Researcher: The target is a transglycosylase SLT domain-containing protein from Gammaproteobacteria.

Target sequence: VDAVLPQLKPLFEKYAEEIDWRLLAAIAYQESHWDAQATSPTGVRGMMMLTKNTAQSLGITDRTDAEQSISGGVRYLQDMMSKVSRRPS

Starting nanobody, numbered sequentially: QVQLVESGGGLVQPGGSLRLSCAASGFTFSDYYMYWVRQAPGKGPEWLSHMSSDGSTTKYTDSVKGRFTISRDNAKNTLYLQMNSLKPDDTAVYYCVAAKNGGLEFMYWGQGTQVTVSS

The structures and binding outcomes here all come from prediction, and none is measured.

Does the binder change A99L favour or disfavour binding?

Modeller: It is predicted to favour binding. The starting design has no reliable pose, whereas L99, in CDR3, settles against the target's I27 and Q30. Leucine probably reaches nonpolar surface that alanine is too short to cover. This design becomes the parent.

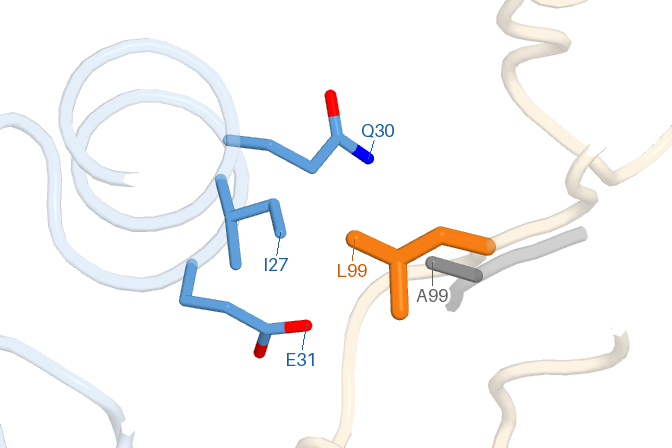
A99L beside target I27, Q30 and E31, with the old side chain gray, the new one orange and target residues blue. The close-ups each come from a single predicted structure, whose polar contacts are dashed; the text goes by what most predictions agree on, which may be fewer bonds.

Researcher: Are G102F and E105F together bad news for binding?

Modeller: Yes, they are predicted to be, so the parent stays. In CDR3, G102 grazes the target's E31 and V44, and E105 rests on its T51. With both phenylalanines, no dependable pose emerges. The rings may crowd the loop, but neither can be blamed alone.

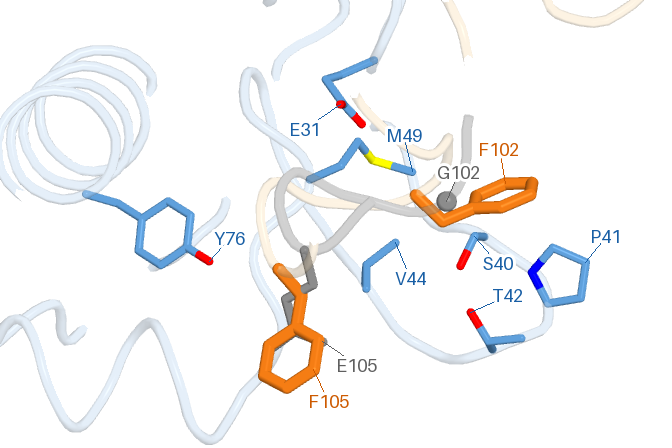
G102F and E105F, with target residues including E31, V44, M49 and Y76.

Researcher: Y33R: keep or toss?

Modeller: Toss; predicted binding worsens. Y33, in CDR1, lies against the target's Q30, and with arginine the pose becomes uncertain. A flexible, charged side chain may be a poor substitute for that packing.

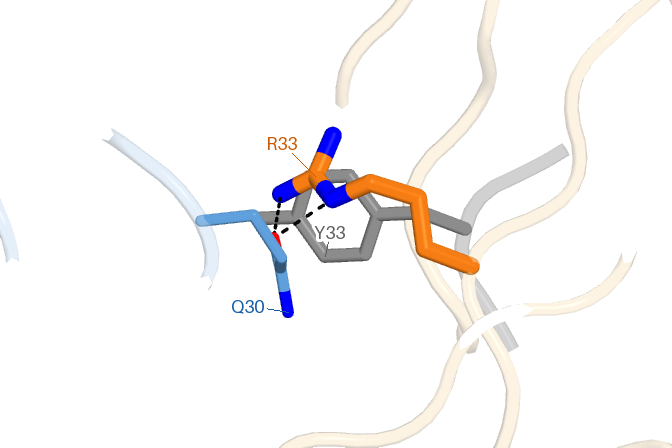
Y33R beside target Q30.

Researcher: Does L99F help or hinder binding?

Modeller: It hinders it in the prediction, so leucine stays. L99 fits against the target's I27 and Q30, while F99 yields no reliable pose. Both are hydrophobic, so the rigid ring's size or shape is the likelier trouble.

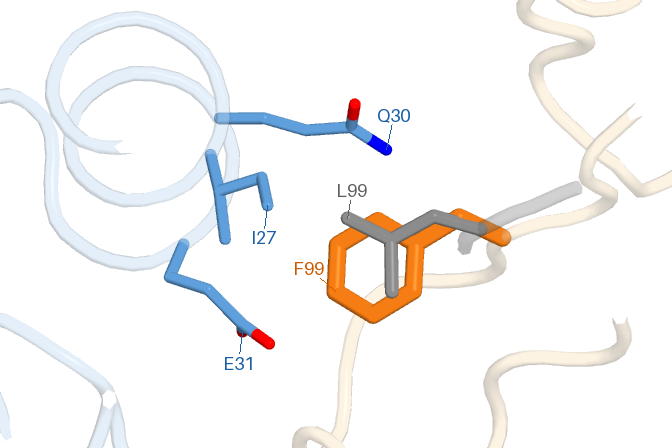
L99F beside target I27, Q30 and E31.

Researcher: Is K59L bad news?

Modeller: Neither good nor bad, as modelled. Neither lysine nor leucine at this CDR2 position makes lasting contact with the target, which probably explains the indifference. The parent keeps K59.

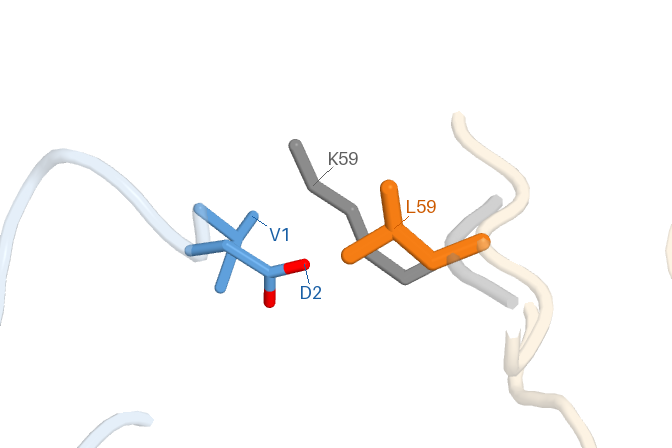
K59L with target V1 and D2.

Researcher: Keep or toss Y33V with G102A?

Modeller: Keep; predicted binding improves, making this the parent. V33 packs on the target's Q30 as tyrosine does, and A102, like glycine, only brushes E31 and V44.

The differences lie elsewhere. Binder L104 gains backbone-to-backbone hydrogen bonding with target M49, and binder Y95 meets target M81. Binder N101 trades its hydrogen bond to target Q30 for packing on E31. Binder T61 loses its hydrogen bond to target R22, and binder W109 leaves target V84. The nanobody seems to reseat itself, though neither change can take sole credit.

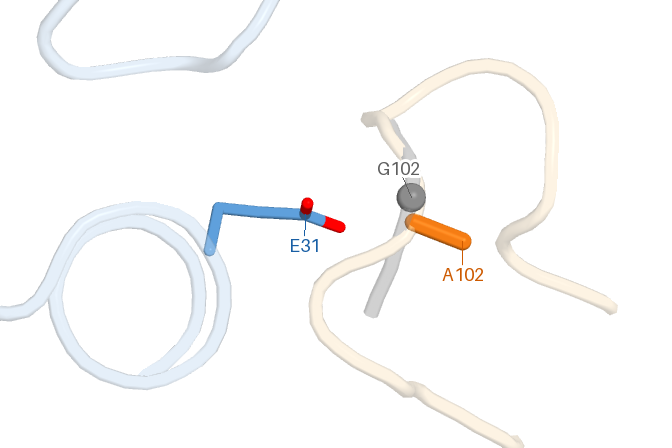
G102A beside target E31.

Researcher: Do N101Q and L104F favour binding?

Modeller: They are predicted to disfavour it, and both are dropped. In the parent's CDR3, N101 touches the target's E31, while L104 nestles among its M48, L50, G73 and Y76. The pair leaves no trustworthy pose. Phenylalanine might overfill that site, but the longer glutamine could also contribute.

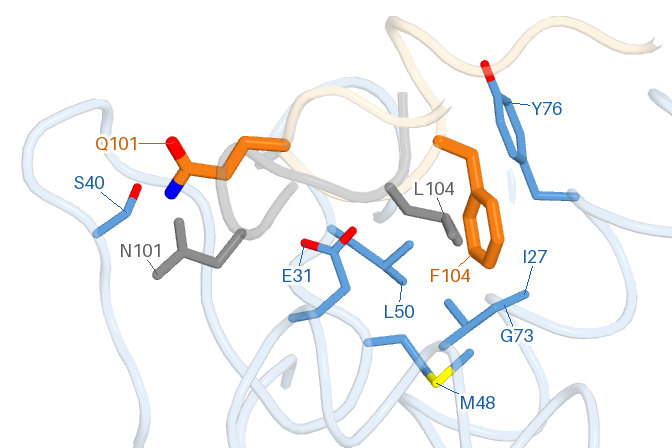
N101Q and L104F, with target residues including E31, M48, L50, G73 and Y76.

Researcher: Is M107R bad news for binding?

Modeller: Yes, very bad news in the prediction, so methionine stays. M107, in CDR3, lies on the target's I27, L77 and M80, and arginine leaves the pose unresolved. Burying a charge against that hydrophobic patch is probably costly.

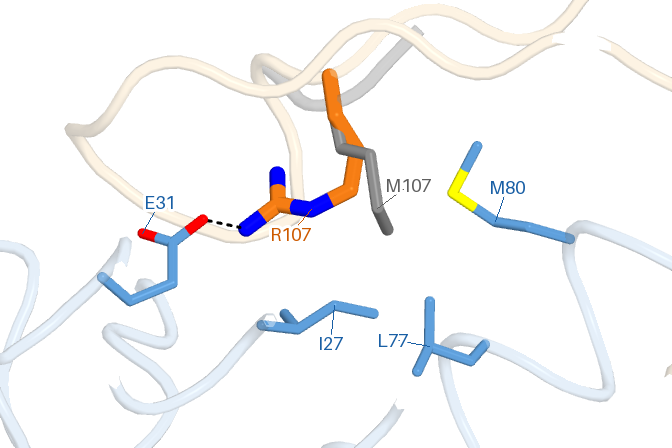
M107R with target I27, E31, L77 and M80.

Researcher: G103D plus L104F: keep or toss?

Modeller: Toss; predicted binding worsens sharply. The parent's G103 hydrogen-bonds through its backbone to the target's E31, next to L104 in its nonpolar site. The variant has no reliable pose. Aspartate could repel E31, and phenylalanine may again fit badly, but their effects cannot be separated.

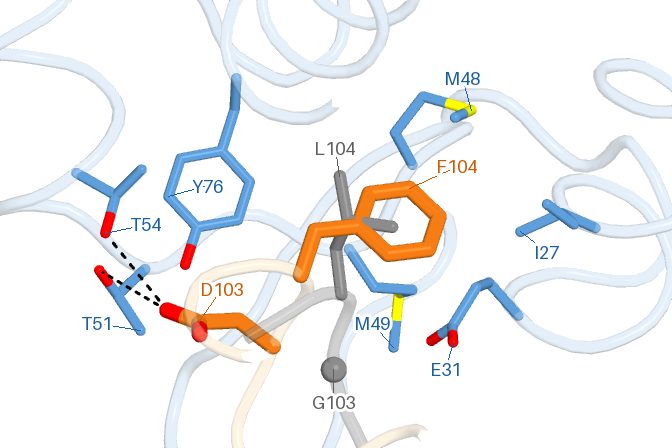
G103D and L104F, with target residues including E31, M48, M49 and Y76.

Researcher: Which way does Y35F move binding?

Modeller: It favours binding in the model and joins the parent. Y35, in CDR1, hydrogen-bonds to the backbone of the target's A26. F35 gives that up and packs on the target's L23, A26 and Q30. Removing the hydroxyl probably lets the ring sit more snugly on this helix, outweighing the lost bond.

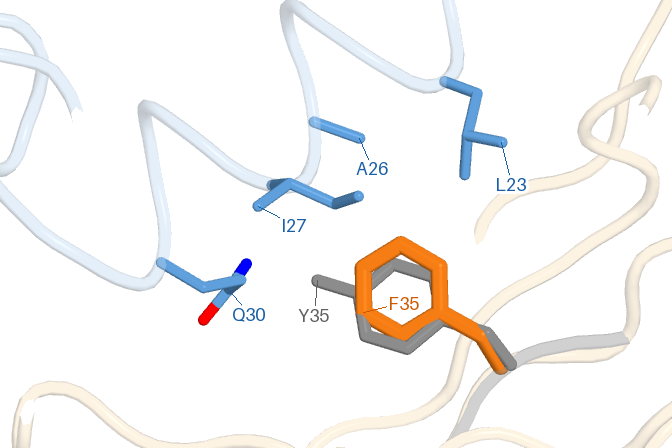
Y35F with target L23, A26, I27 and Q30.

Researcher: Are A102M and G103Y bad news?

Modeller: Yes, predicted binding falls, and neither is kept. Where A102 makes only glancing contact, M102 packs on the target's S40 and M49 and hydrogen-bonds through its backbone to E31. Y103 retains glycine's bond to E31 and adds target V44, while binder M107 reaches target Y76.

However, binder P45, N101 and L104 lose contact with target L23, E31 and G73 respectively. The added bulk may shift the binder, so local gains need not improve the whole fit.

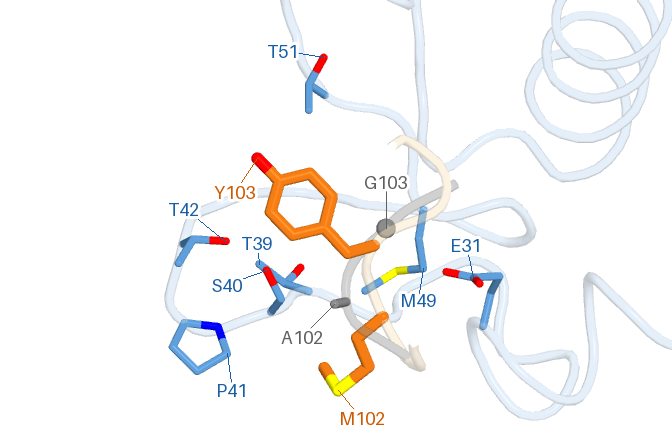
A102M and G103Y, with target residues including E31, S40 and M49.

Researcher: Keep or toss L99S?

Modeller: Either; predicted binding is about the same, so the parent retains leucine. L99 now packs on the target's I27, Q30 and E31, whereas serine hydrogen-bonds to E31. Binder L104 gains target L77, and binder E105 and F106 gain contacts with target T51. Meanwhile, binder F35 loses target L23, and binder M107 loses target L77 and M80. The trades appear to cancel, so position 99 need not be hydrophobic.

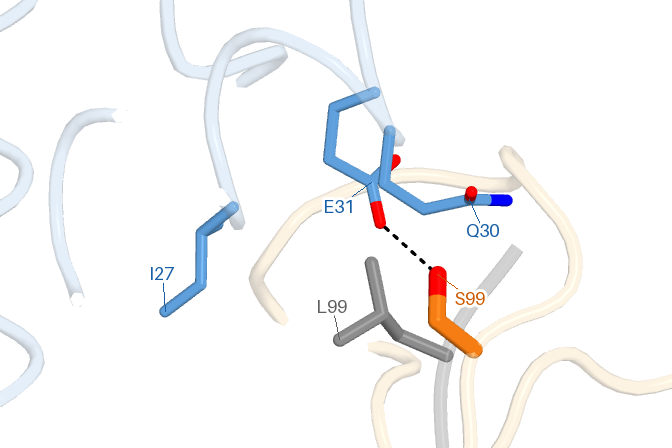
L99S beside target I27, Q30 and E31.

Researcher: Do G103M and M107E favour or disfavour binding?

Modeller: They strongly disfavour it in the prediction and are discarded. The parent has G103 bonded to the target's E31 and M107 on its I27, L77 and M80; the variant has no dependable pose. As with arginine, charge at 107 is a plausible cause, although G103M may share the blame.

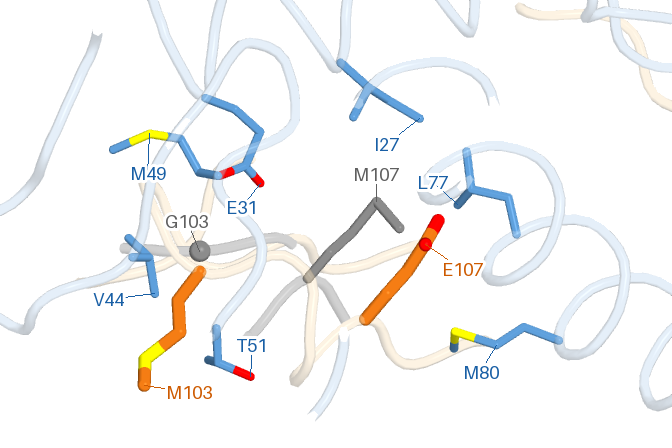
G103M and M107E, with target residues including I27, E31, L77 and M80.

Researcher: Is N101R with G103L bad news?

Modeller: Yes, predicted binding is far worse, so the parent stands. N101 packs on the target's E31, but R101 merely skims Q30 and E31, despite its positive charge. L103 keeps the backbone bond to E31 and adds target V44.

Binder E46 gains a salt bridge with target R22, and the backbone of binder A102 bonds to E31, while binder P45 and L104 lose target L23 and G73. These contacts do not explain so large a drop.

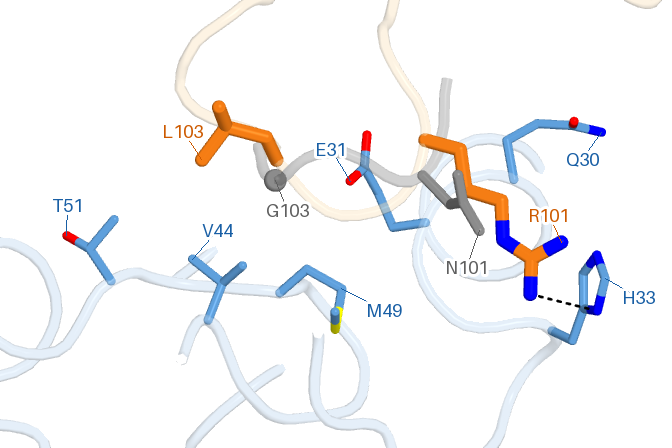
N101R and G103L, with target residues including Q30, E31 and V44.

Researcher: K100S: keep or toss?

Modeller: Either; modelled binding hardly moves, and lysine stays. K100, in CDR3, only grazes the target's Q30 and E31, and serine grazes just E31. Binder P45 also loses target L23. The lysine's charge seems to contribute little.

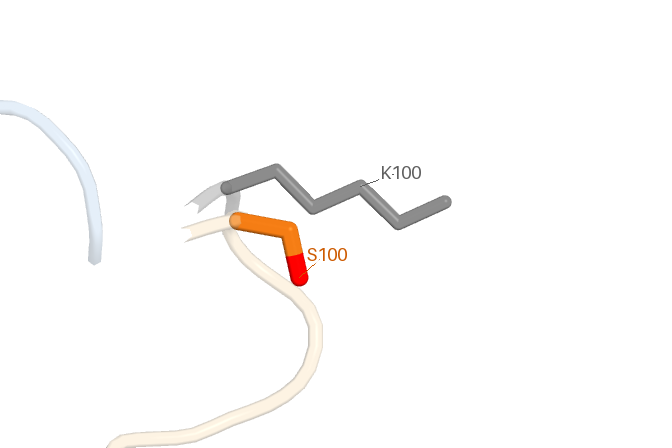
K100S, with no target residue close enough to be drawn.

Researcher: Do N101P and G103N favour binding?

Modeller: They are predicted to, and both are kept. Packing at 101 moves from the target's E31 to Q30. N103 preserves the backbone bond to E31 and adds target V44. Binder H50 gains a hydrogen bond to target Q30, binder A102 meets target M49, and binder M107 meets target Y76, while binder L104 leaves target G73.

Proline may stiffen the loop, and asparagine can adopt some of glycine's unusual backbone shapes, but neither change is isolated. The V44 contact alone is an unlikely explanation, since Y103 and L103 make it too.

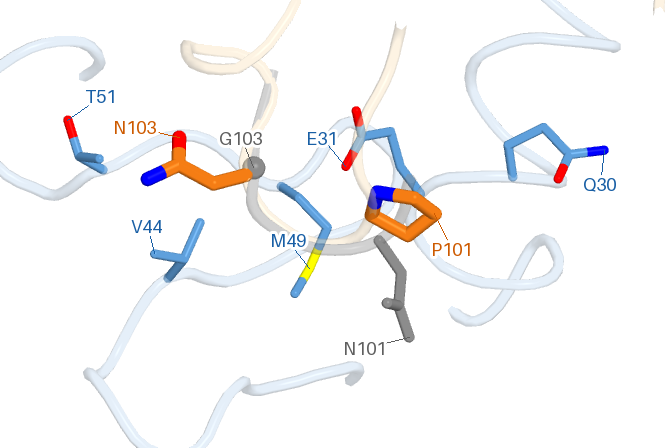
N101P and G103N, with target residues including Q30, E31, V44 and M49.

Researcher: Which design is best overall?

Modeller: This one, carrying Y33V, Y35F, A99L, N101P, G102A and G103N. It has a confidently modelled interface and is predicted to bind far better than the start.

Final sequence: QVQLVESGGGLVQPGGSLRLSCAASGFTFSDYVMFWVRQAPGKGPEWLSHMSSDGSTTKYTDSVKGRFTISRDNAKNTLYLQMNSLKPDDTAVYYCVALKPANLEFMYWGQGTQVTVSS

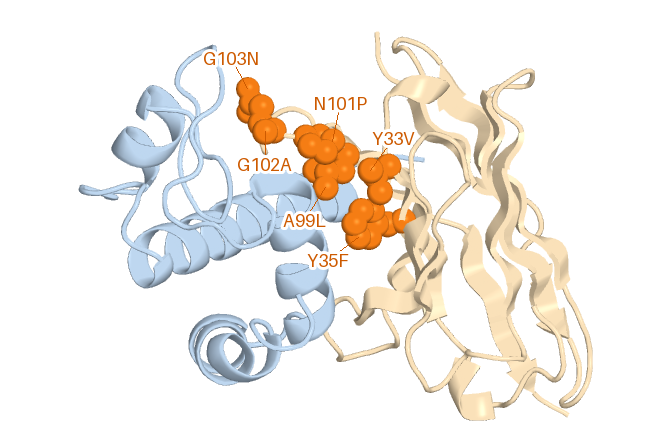
The final complex, with the target pale blue, the binder pale orange and side chains that differ from the start as orange spheres.

Researcher: What does this target want from a binder?

Modeller: The predictions favour nonpolar packing along its helices. Binder F35, a ring without a hydroxyl, covers target L23, A26, I27 and Q30. Binder V33, L99 and P101 also gather around Q30, though serine is tolerated at 99. Binder L104 rests on target M48, L50 and Y76, and binder M107 on target Y76, L77 and M80. Framework V37, P45, W47, Y95 and W109 extend the packing, although their importance is untested.

Hydrogen bonds complete the modelled fit: the backbones of binder N103 and L104 bond to target E31 and M49, binder H50 to target Q30, and binder E105 to target T51 and T54.

The predictions argue against charge at binder position 107, arginine at 33 and phenylalanine at 99. They also lean towards compact, uncharged residues at 101 to 103 and leucine over phenylalanine at 104, though that evidence comes only from paired changes.